Scientist: The target is a DUF4160 domain-containing protein from Alphaproteobacteria, possibly just one domain of it: MTPPDQPLAAAAEDHDDEAMFEMANLYPRTTGLPMTVWVSPRGKARHDARVKVSRIGGDRMVIEDAAVVAIRPAPALLEGALGTEDLAAVIRWIKLNQEALVEYWDGTADTADLVARLRRI

The starting minibinder is: QRIREIQIAFDGDRADVHFNFGPGIPMVAPVPSRAELTPETIRRLAEEAERRAAPSLERLRRVLAR

Predicted complex (target, then binder):
Amino acid sequence: MTPPDQPLAAAAEDHDDEAMFEMANLYPRTTGLPMTVWVSPRGKARHDARVKVSRIGGDRMVIEDAAVVAIRPAPALLEGALGTEDLAAVIRWIKLNQEALVEYWDGTADTADLVARLRRI
Amino acid sequence: QRIREIQIAFDGDRADVHFNFGPGIPMVAPVPSRAELTPETIRRLAEEAERRAAPSLERLRRVLAR
Repeated sequence: MTPPDQPLAAAAEDHDDEAMFEMANLYPRTTGLPMTVWVSPRGKARHDARVKVSRIGGDRMVIEDAAVVAIRPAPALLEGALGTEDLAAVIRWIKLNQEALVEYWDGTADTADLVARLRRI
Repeated sequence: QRIREIQIAFDGDRADVHFNFGPGIPMVAPVPSRAELTPETIRRLAEEAERRAAPSLERLRRVLAR
């Protein structure tokens, strides 16, 4: 009998651990934006690529109170609220970096690749 | 590398546990049911998050130092 492809009970629980994923936490000094933004790979998401935008200036993020901005087909506010100037800055930054952001979403670039390719506004 | 903050985002019965290490890389653990969101599960996930984040944080540090 060949060994199983996975250990019995441990493989089932390790599957949940294997679902863990990293995101990119992008500070103002990296992006030129006035606030922190987070981006993620697609993973198992049922939505398209988006940027989570802190509604607090500087380095802080409260993830349940973040605004959500679509990356494509064109950047647009999906959830939450941002002031006009803040939303315009985020839209400009997404347009400038759209290819890099999509490659990160698609999983063809990792976080270090993304940060190395980003252009500041 | 130590976890500085844990934030939990809910989507119905599902939860995403965000382990924030300070600069750079949050690690996110999806939890399929709120009933599984126990102190023991969070501790186990936090240990895994620390293990996974270390090499990614090191790579990121090198990029930011350029």

Where do they meet?

Colleague: The binder's third strand pairs with the target strand running from Phe21 to Asn25. The binder's helix covers target Met20 and reaches a target helix bearing Thr111, Ala112, Val115 and Ala116, while its first strand meets a target loop around Ile63. All structures and outcomes here are computed rather than measured, with each effect drawn from comparing predicted interfaces.

Scientist: Taking the starting design as the incumbent, what does Val28→Ala do in the binder?

Colleague: Computed binding goes down. This third-strand residue makes a backbone hydrogen bond with target Phe21 and rests against Phe21 and Met23. Alanine keeps those contacts, so they don't explain the drop, though a smaller side chain may bury less surface.

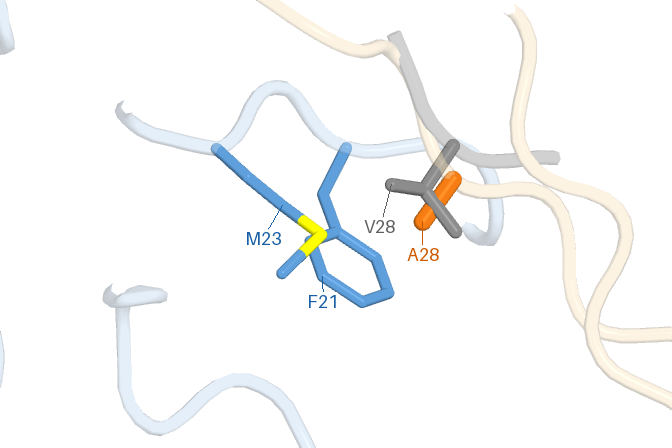
Binder Val28→Ala beside target Phe21 and Met23, with the old side chain gray, the new one orange and the target's residues blue. Dashes in these pictures mark polar contacts in a single prediction; the text goes by what most predictions agree on, which may be fewer bonds.

Scientist: What about Ala49→Phe/Leu64→Ala, both in the helix?

Colleague: That design is far less likely to bind, by the model. Binder Ala49 sits against target Met20, and Leu64 only grazes target Thr30 and Val115. With both changed, no reliable complex is predicted. A ring may not fit beside Met20, but the two changes can't be separated.

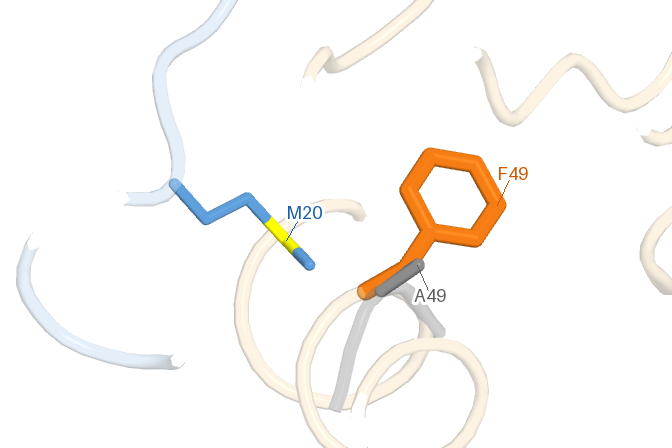
Binder Ala49→Phe with target Met20.

Scientist: And Glu5→Gln/Val63→Tyr?

Colleague: The predicted effect is strongly negative. Binder Glu5, on the first strand, has no lasting target contact, whereas Val63 nestles among Ala112, Val115 and Ala116 on the target helix. The model can't place the variant with confidence. Tyrosine may be too large for that shallow hydrophobic patch, although it isn't tested alone.

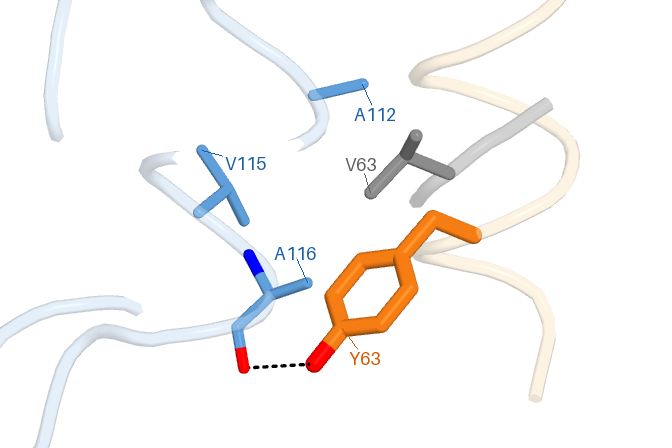
Binder Val63→Tyr with target Ala112, Val115 and Ala116.

Scientist: How does Phe19→Leu fare, on the second strand?

Colleague: It is predicted to weaken binding. Neither side chain touches the target consistently, so the contacts offer no explanation. Perhaps the phenylalanine supports the binder's own fold.

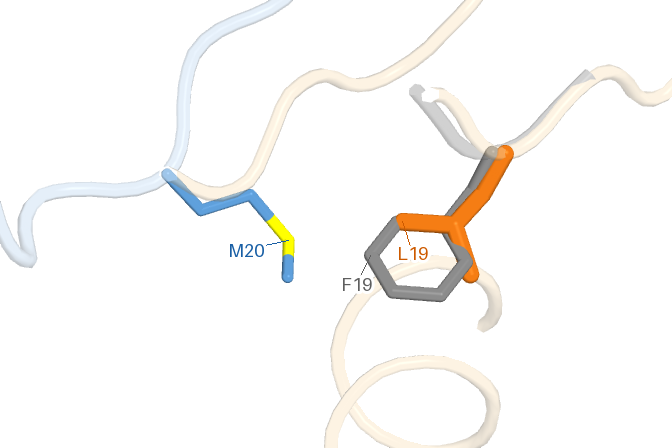
Binder Phe19→Leu with target Met20.

Scientist: Suppose the step is Pro23→Val/Gly24→Ile, where a loop enters the third strand.

Colleague: Predicted affinity is about the same. Originally, binder Pro23 leans on target Tyr27 and Gly24 pairs with the backbone of target Asn25. Now the pose shifts: Val23 pairs with Asn25, Ile24 takes over binder Ile25's contacts with target Glu22 and Thr111, and Ile25 pairs with target Met23. The strand seems to slip by a residue, filling the same roles with different residues. The starting design remains the incumbent.

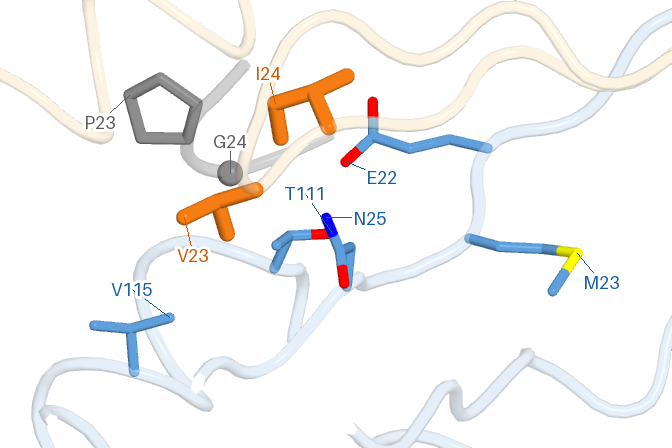
Binder Pro23→Val/Gly24→Ile, with the old binder laid onto the new pose, near target Glu22, Met23, Asn25 and Thr111.

Scientist: Back in the helix, what comes of Leu60→Phe/Val63→Ser?

Colleague: Computed binding goes down sharply. Binder Phe60 touches target Val115, as the leucine does, but Ser63 merely brushes Ala112 and loses Val115 and Ala116. Binder Ala9 also parts from target Glu64, while Glu48 gains a contact with target Asp17. A small polar side chain probably covers the hydrophobic patch poorly, though the phenylalanine may share the blame.

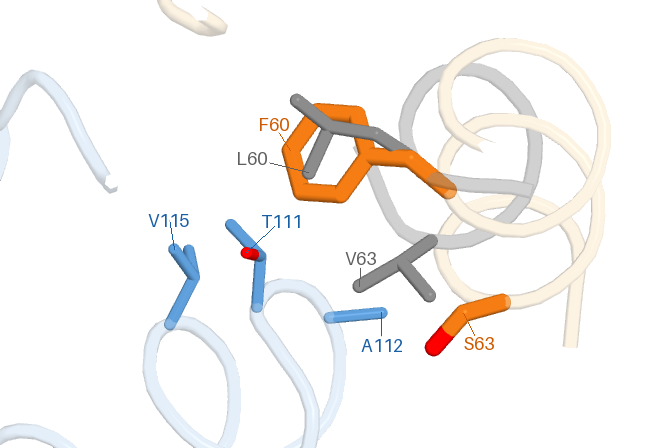
Binder Leu60→Phe/Val63→Ser, with the old binder laid onto the new pose, near target Thr111, Ala112 and Val115.

Scientist: What happens with Gln7→Trp/Val28→Leu?

Colleague: Predicted affinity decreases greatly. Binder Gln7 hydrogen-bonds to the backbone of target Met61 and Ile63, and Val28 lies against target Phe21 and Met23. The variant has no dependable predicted pose. Tryptophan can't reproduce the bonding of glutamine's amide, and leucine may crowd the paired strands, so either could be responsible.

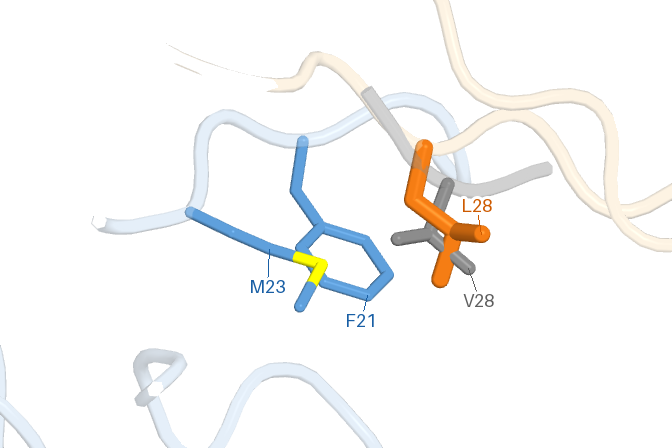
Binder Val28→Leu with target Phe21 and Met23.

Scientist: And Val28→Ala/Leu45→Met?

Colleague: This is predicted to weaken binding considerably. Binder Ala28 holds on to target Phe21 but loses Met23, and Met45 hardly reaches target Met20, which the leucine presses against. Binder Pro30 also loses target Phe21, and Val63 loses target Ala112, although Gly22 gains a backbone hydrogen bond to target Asn25. The drop is larger than with Val28→Ala alone, suggesting that leucine is the better cover for Met20.

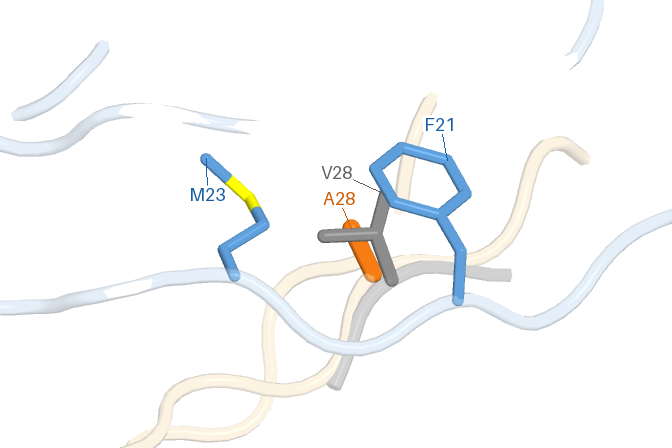
Binder Val28→Ala, from the step with Leu45→Met, beside target Phe21 and Met23.

Scientist: What does the model make of Ala9→Val/Val63→Ala?

Colleague: The binder becomes much less likely to bind, by the model. Its Val9 adds target Ile63 to the existing contact with Glu64, but its Ala63 no longer stays in touch with the target. Leaving the helical patch uncovered is a plausible cause, though every change at position 63 has come with another.

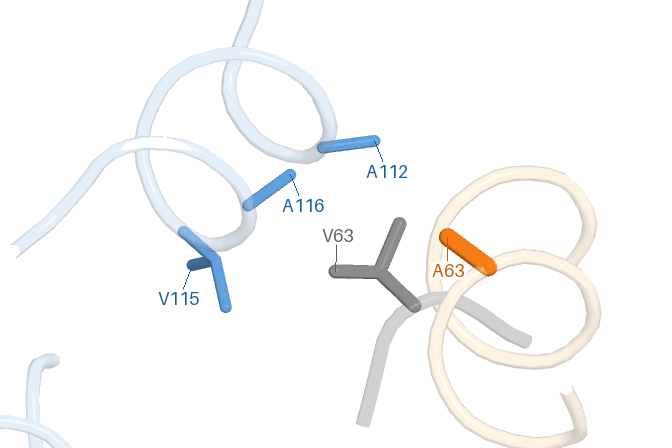
Binder Val63→Ala with target Ala112, Val115 and Ala116.

Scientist: How about Pro30→Ala/Arg52→Gln?

Colleague: The predicted effect is negative, and large. Binder Ala30 trades proline's contacts with target Ala19 and Phe21 for a backbone hydrogen bond with Ala19. In the helix, Gln52 still touches target Met20 but lacks arginine's hydrogen bonds to the backbone of Asp17 and Met20. Arginine's long reach and multiple donors may help pin that stretch, but proline's lost packing could matter too.

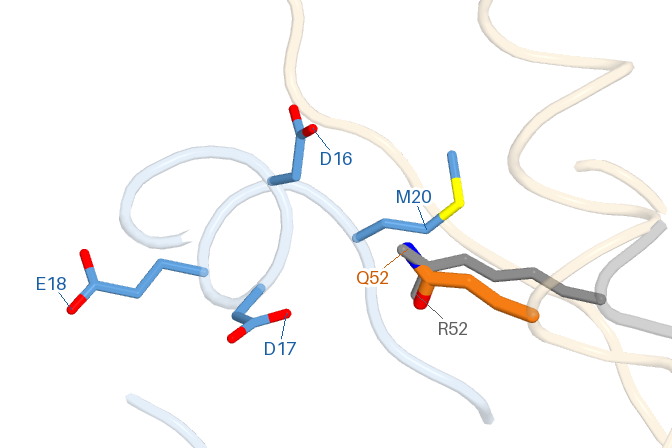
Binder Arg52→Gln with target Asp16, Asp17, Glu18 and Met20.

Scientist: What about Pro26→Asp, within the third strand?

Colleague: Predicted affinity increases, and this becomes the incumbent. Binder Pro26 pairs with the backbone of target Met23 and touches Met23, Ala24, Asn25 and Trp38. Aspartate keeps the pairing and the contacts with Asn25 and Trp38, and adds a hydrogen bond to Asn25. Binder Gly22 also switches its backbone bond from target Tyr27 to Asn25. The new bonds may help, as may removing proline, whose ring constrains a strand and leaves it without a backbone NH.

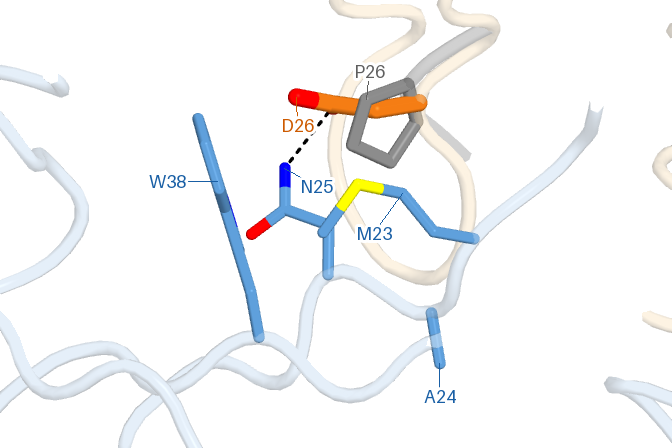
Binder Pro26→Asp with target Met23, Ala24, Asn25 and Trp38.

Scientist: With Asp26 in place, what does Leu60→Phe do by itself?

Colleague: Computed binding goes down. The ring extends the contact from target Val115 to Thr111 and Ala112, and binder Asp26 picks up target Met23. But neighbouring binder Arg59 loses its contact with target Ala112 and a salt bridge with target Asp113. The extra bulk may gain surface at its neighbour's expense.

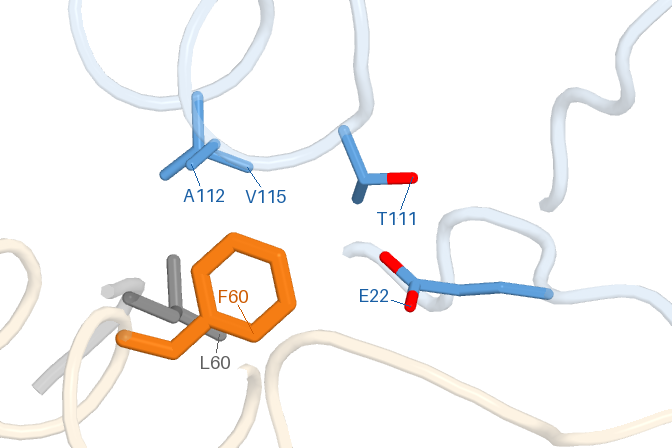
Binder Leu60→Phe with target Glu22, Thr111, Ala112 and Val115.

Scientist: And Ile8→Val/Val28→Ala on the same incumbent?

Colleague: The predicted effect is positive, so both changes carry forward. The contacts don't show why. Binder position 8 only skims target Glu64 either way, Ala28 keeps target Phe21 but loses Met23, and Asp26 loses its hold on target Asn25. Since Val28→Ala alone lowers computed binding in the starting design, the gain may depend on Val8, on the Asp26 background, or on the combination.

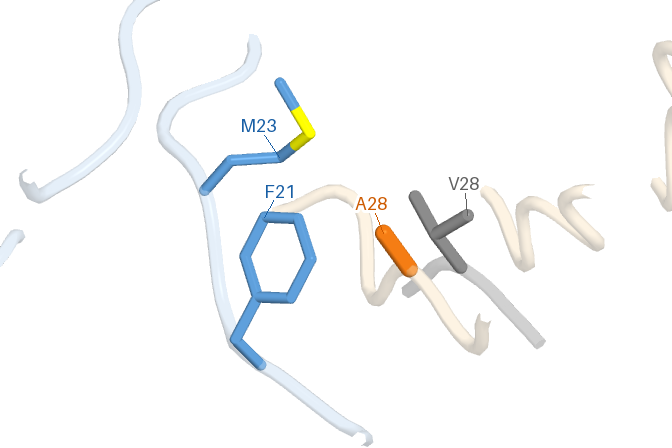
Binder Val28→Ala, from the step with Ile8→Val, beside target Phe21 and Met23.

Scientist: What follows from Gly22→Asp/Asp26→Ile?

Colleague: The pair is predicted to strengthen binding, giving a new incumbent. In the binder's loop, Asp22 hydrogen-bonds to target Tyr27, replacing glycine's backbone bond to Asn25. Ile26 keeps the strand pairing and the contacts with target Met23 and Trp38, and reaches Asn25 as well. Binder His18 and Ala28 gain target Met23, and Asn20 bonds to Asn25. In exchange, Ala9 and His18 lose target Ile63, and Glu5 loses a salt bridge with target Arg60. Branched, hydrophobic isoleucine plausibly suits a strand facing methionine and tryptophan, but neither change can be credited alone.

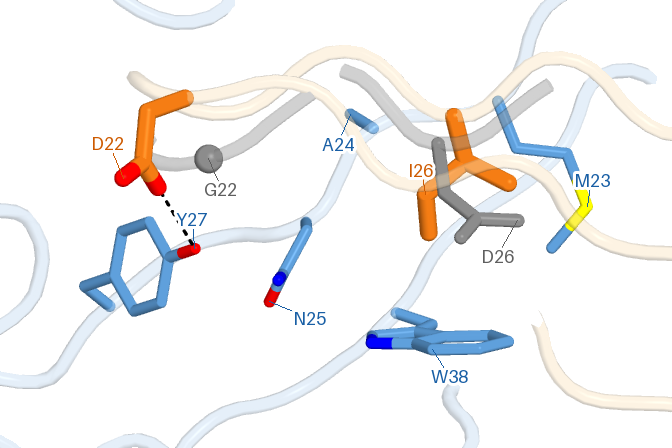
Binder Gly22→Asp/Asp26→Ile with target Met23, Ala24, Asn25, Tyr27 and Trp38.

Scientist: What does Ala49→Trp do to that design?

Colleague: Predicted affinity decreases steeply. Tryptophan still touches target Met20, but binder Arg52 loses its bond to the Met20 backbone, and binder Met27 and Ala28 lose target Phe21 and Met23, respectively. A large ring seems to wedge the interface apart, which would also fit the step containing Phe49.

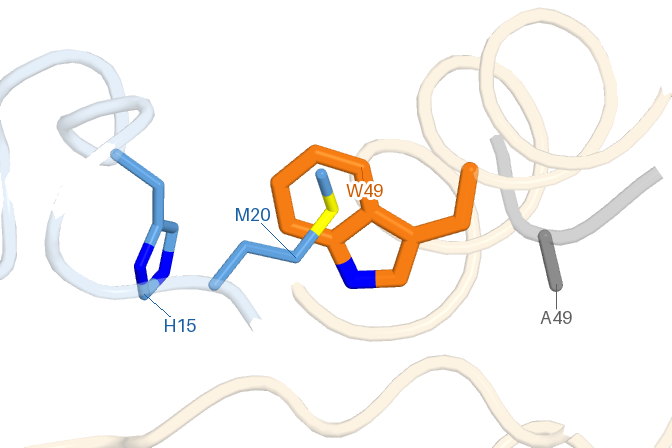
Binder Ala49→Trp with target His15 and Met20.

Scientist: And Asp22→Ile/Ile26→Phe?

Colleague: By the model, that variant is far less likely to bind. Binder Ile22 can't make aspartate's hydrogen bond and scarcely meets target Tyr27. Phe26 keeps target Met23 and Trp38 but swaps Asn25 for Met61. Binder His18 and Ala28 both lose Met23, though Ala9 regains target Glu64. The missing bond, crowding by the ring, or both could account for it.

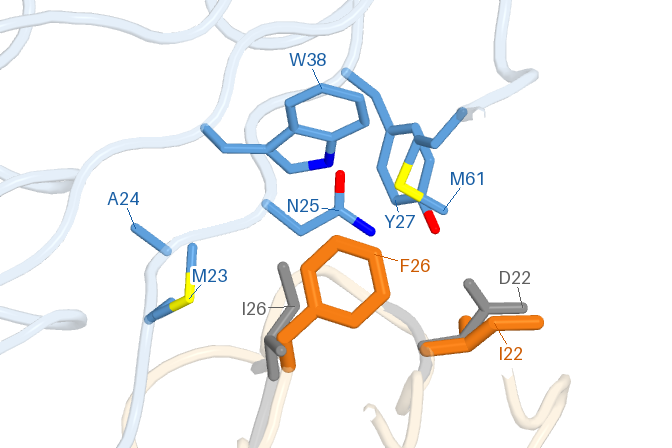
Binder Asp22→Ile/Ile26→Phe with target Met23, Asn25, Tyr27, Trp38 and Met61.

Scientist: Which design comes out best overall?

Colleague: The incumbent, which is Ile8→Val/Gly22→Asp/Pro26→Ile/Val28→Ala relative to the start. Its interface is modelled with confidence, and its computed binding is far above that of the starting design. Its sequence is: QRIREIQVAFDGDRADVHFNFDPGIIMAAPVPSRAELTPETIRRLAEEAERRAAPSLERLRRVLAR

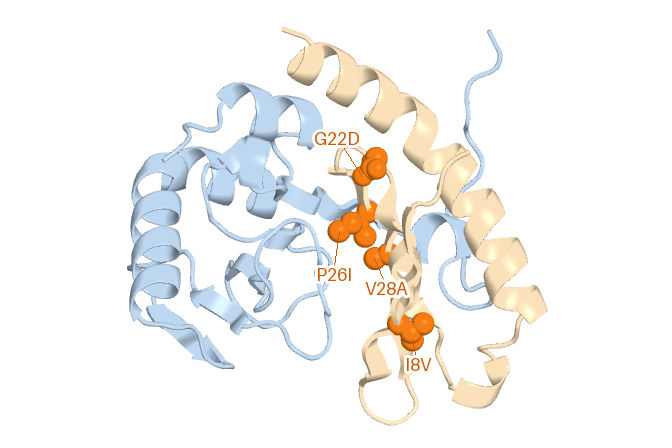
The whole final complex, with the target pale blue, the binder pale orange and the side chains that differ from the start as orange spheres.

Scientist: So what does this target want from a binder?

Colleague: The predictions favor a strand paired with target Phe21, Met23 and Asn25 through binder positions 28, 26 and 24. The best design has isoleucine at 26 against target Met23 and Trp38, together with a hydrogen-bonding aspartate at 22 for target Tyr27. Position 28 takes valine or alanine, depending on its surroundings.

Around target Met20, they favor binder Leu45, a small residue at 49 and Arg52 bonding to the backbone. On the target helix, they favor medium-sized aliphatic side chains, Leu60 and Val63, with Arg59 beside the acidic residues. Binder Gln7 for the target loop, Pro30 and Phe19 also look worth keeping.

They disfavor aromatic rings at 49 and 60. With less certainty, because those changes come in pairs, they also disfavor rings at 7 and 26, a hydrophobic residue at 22, and shrinking or enlarging Val63.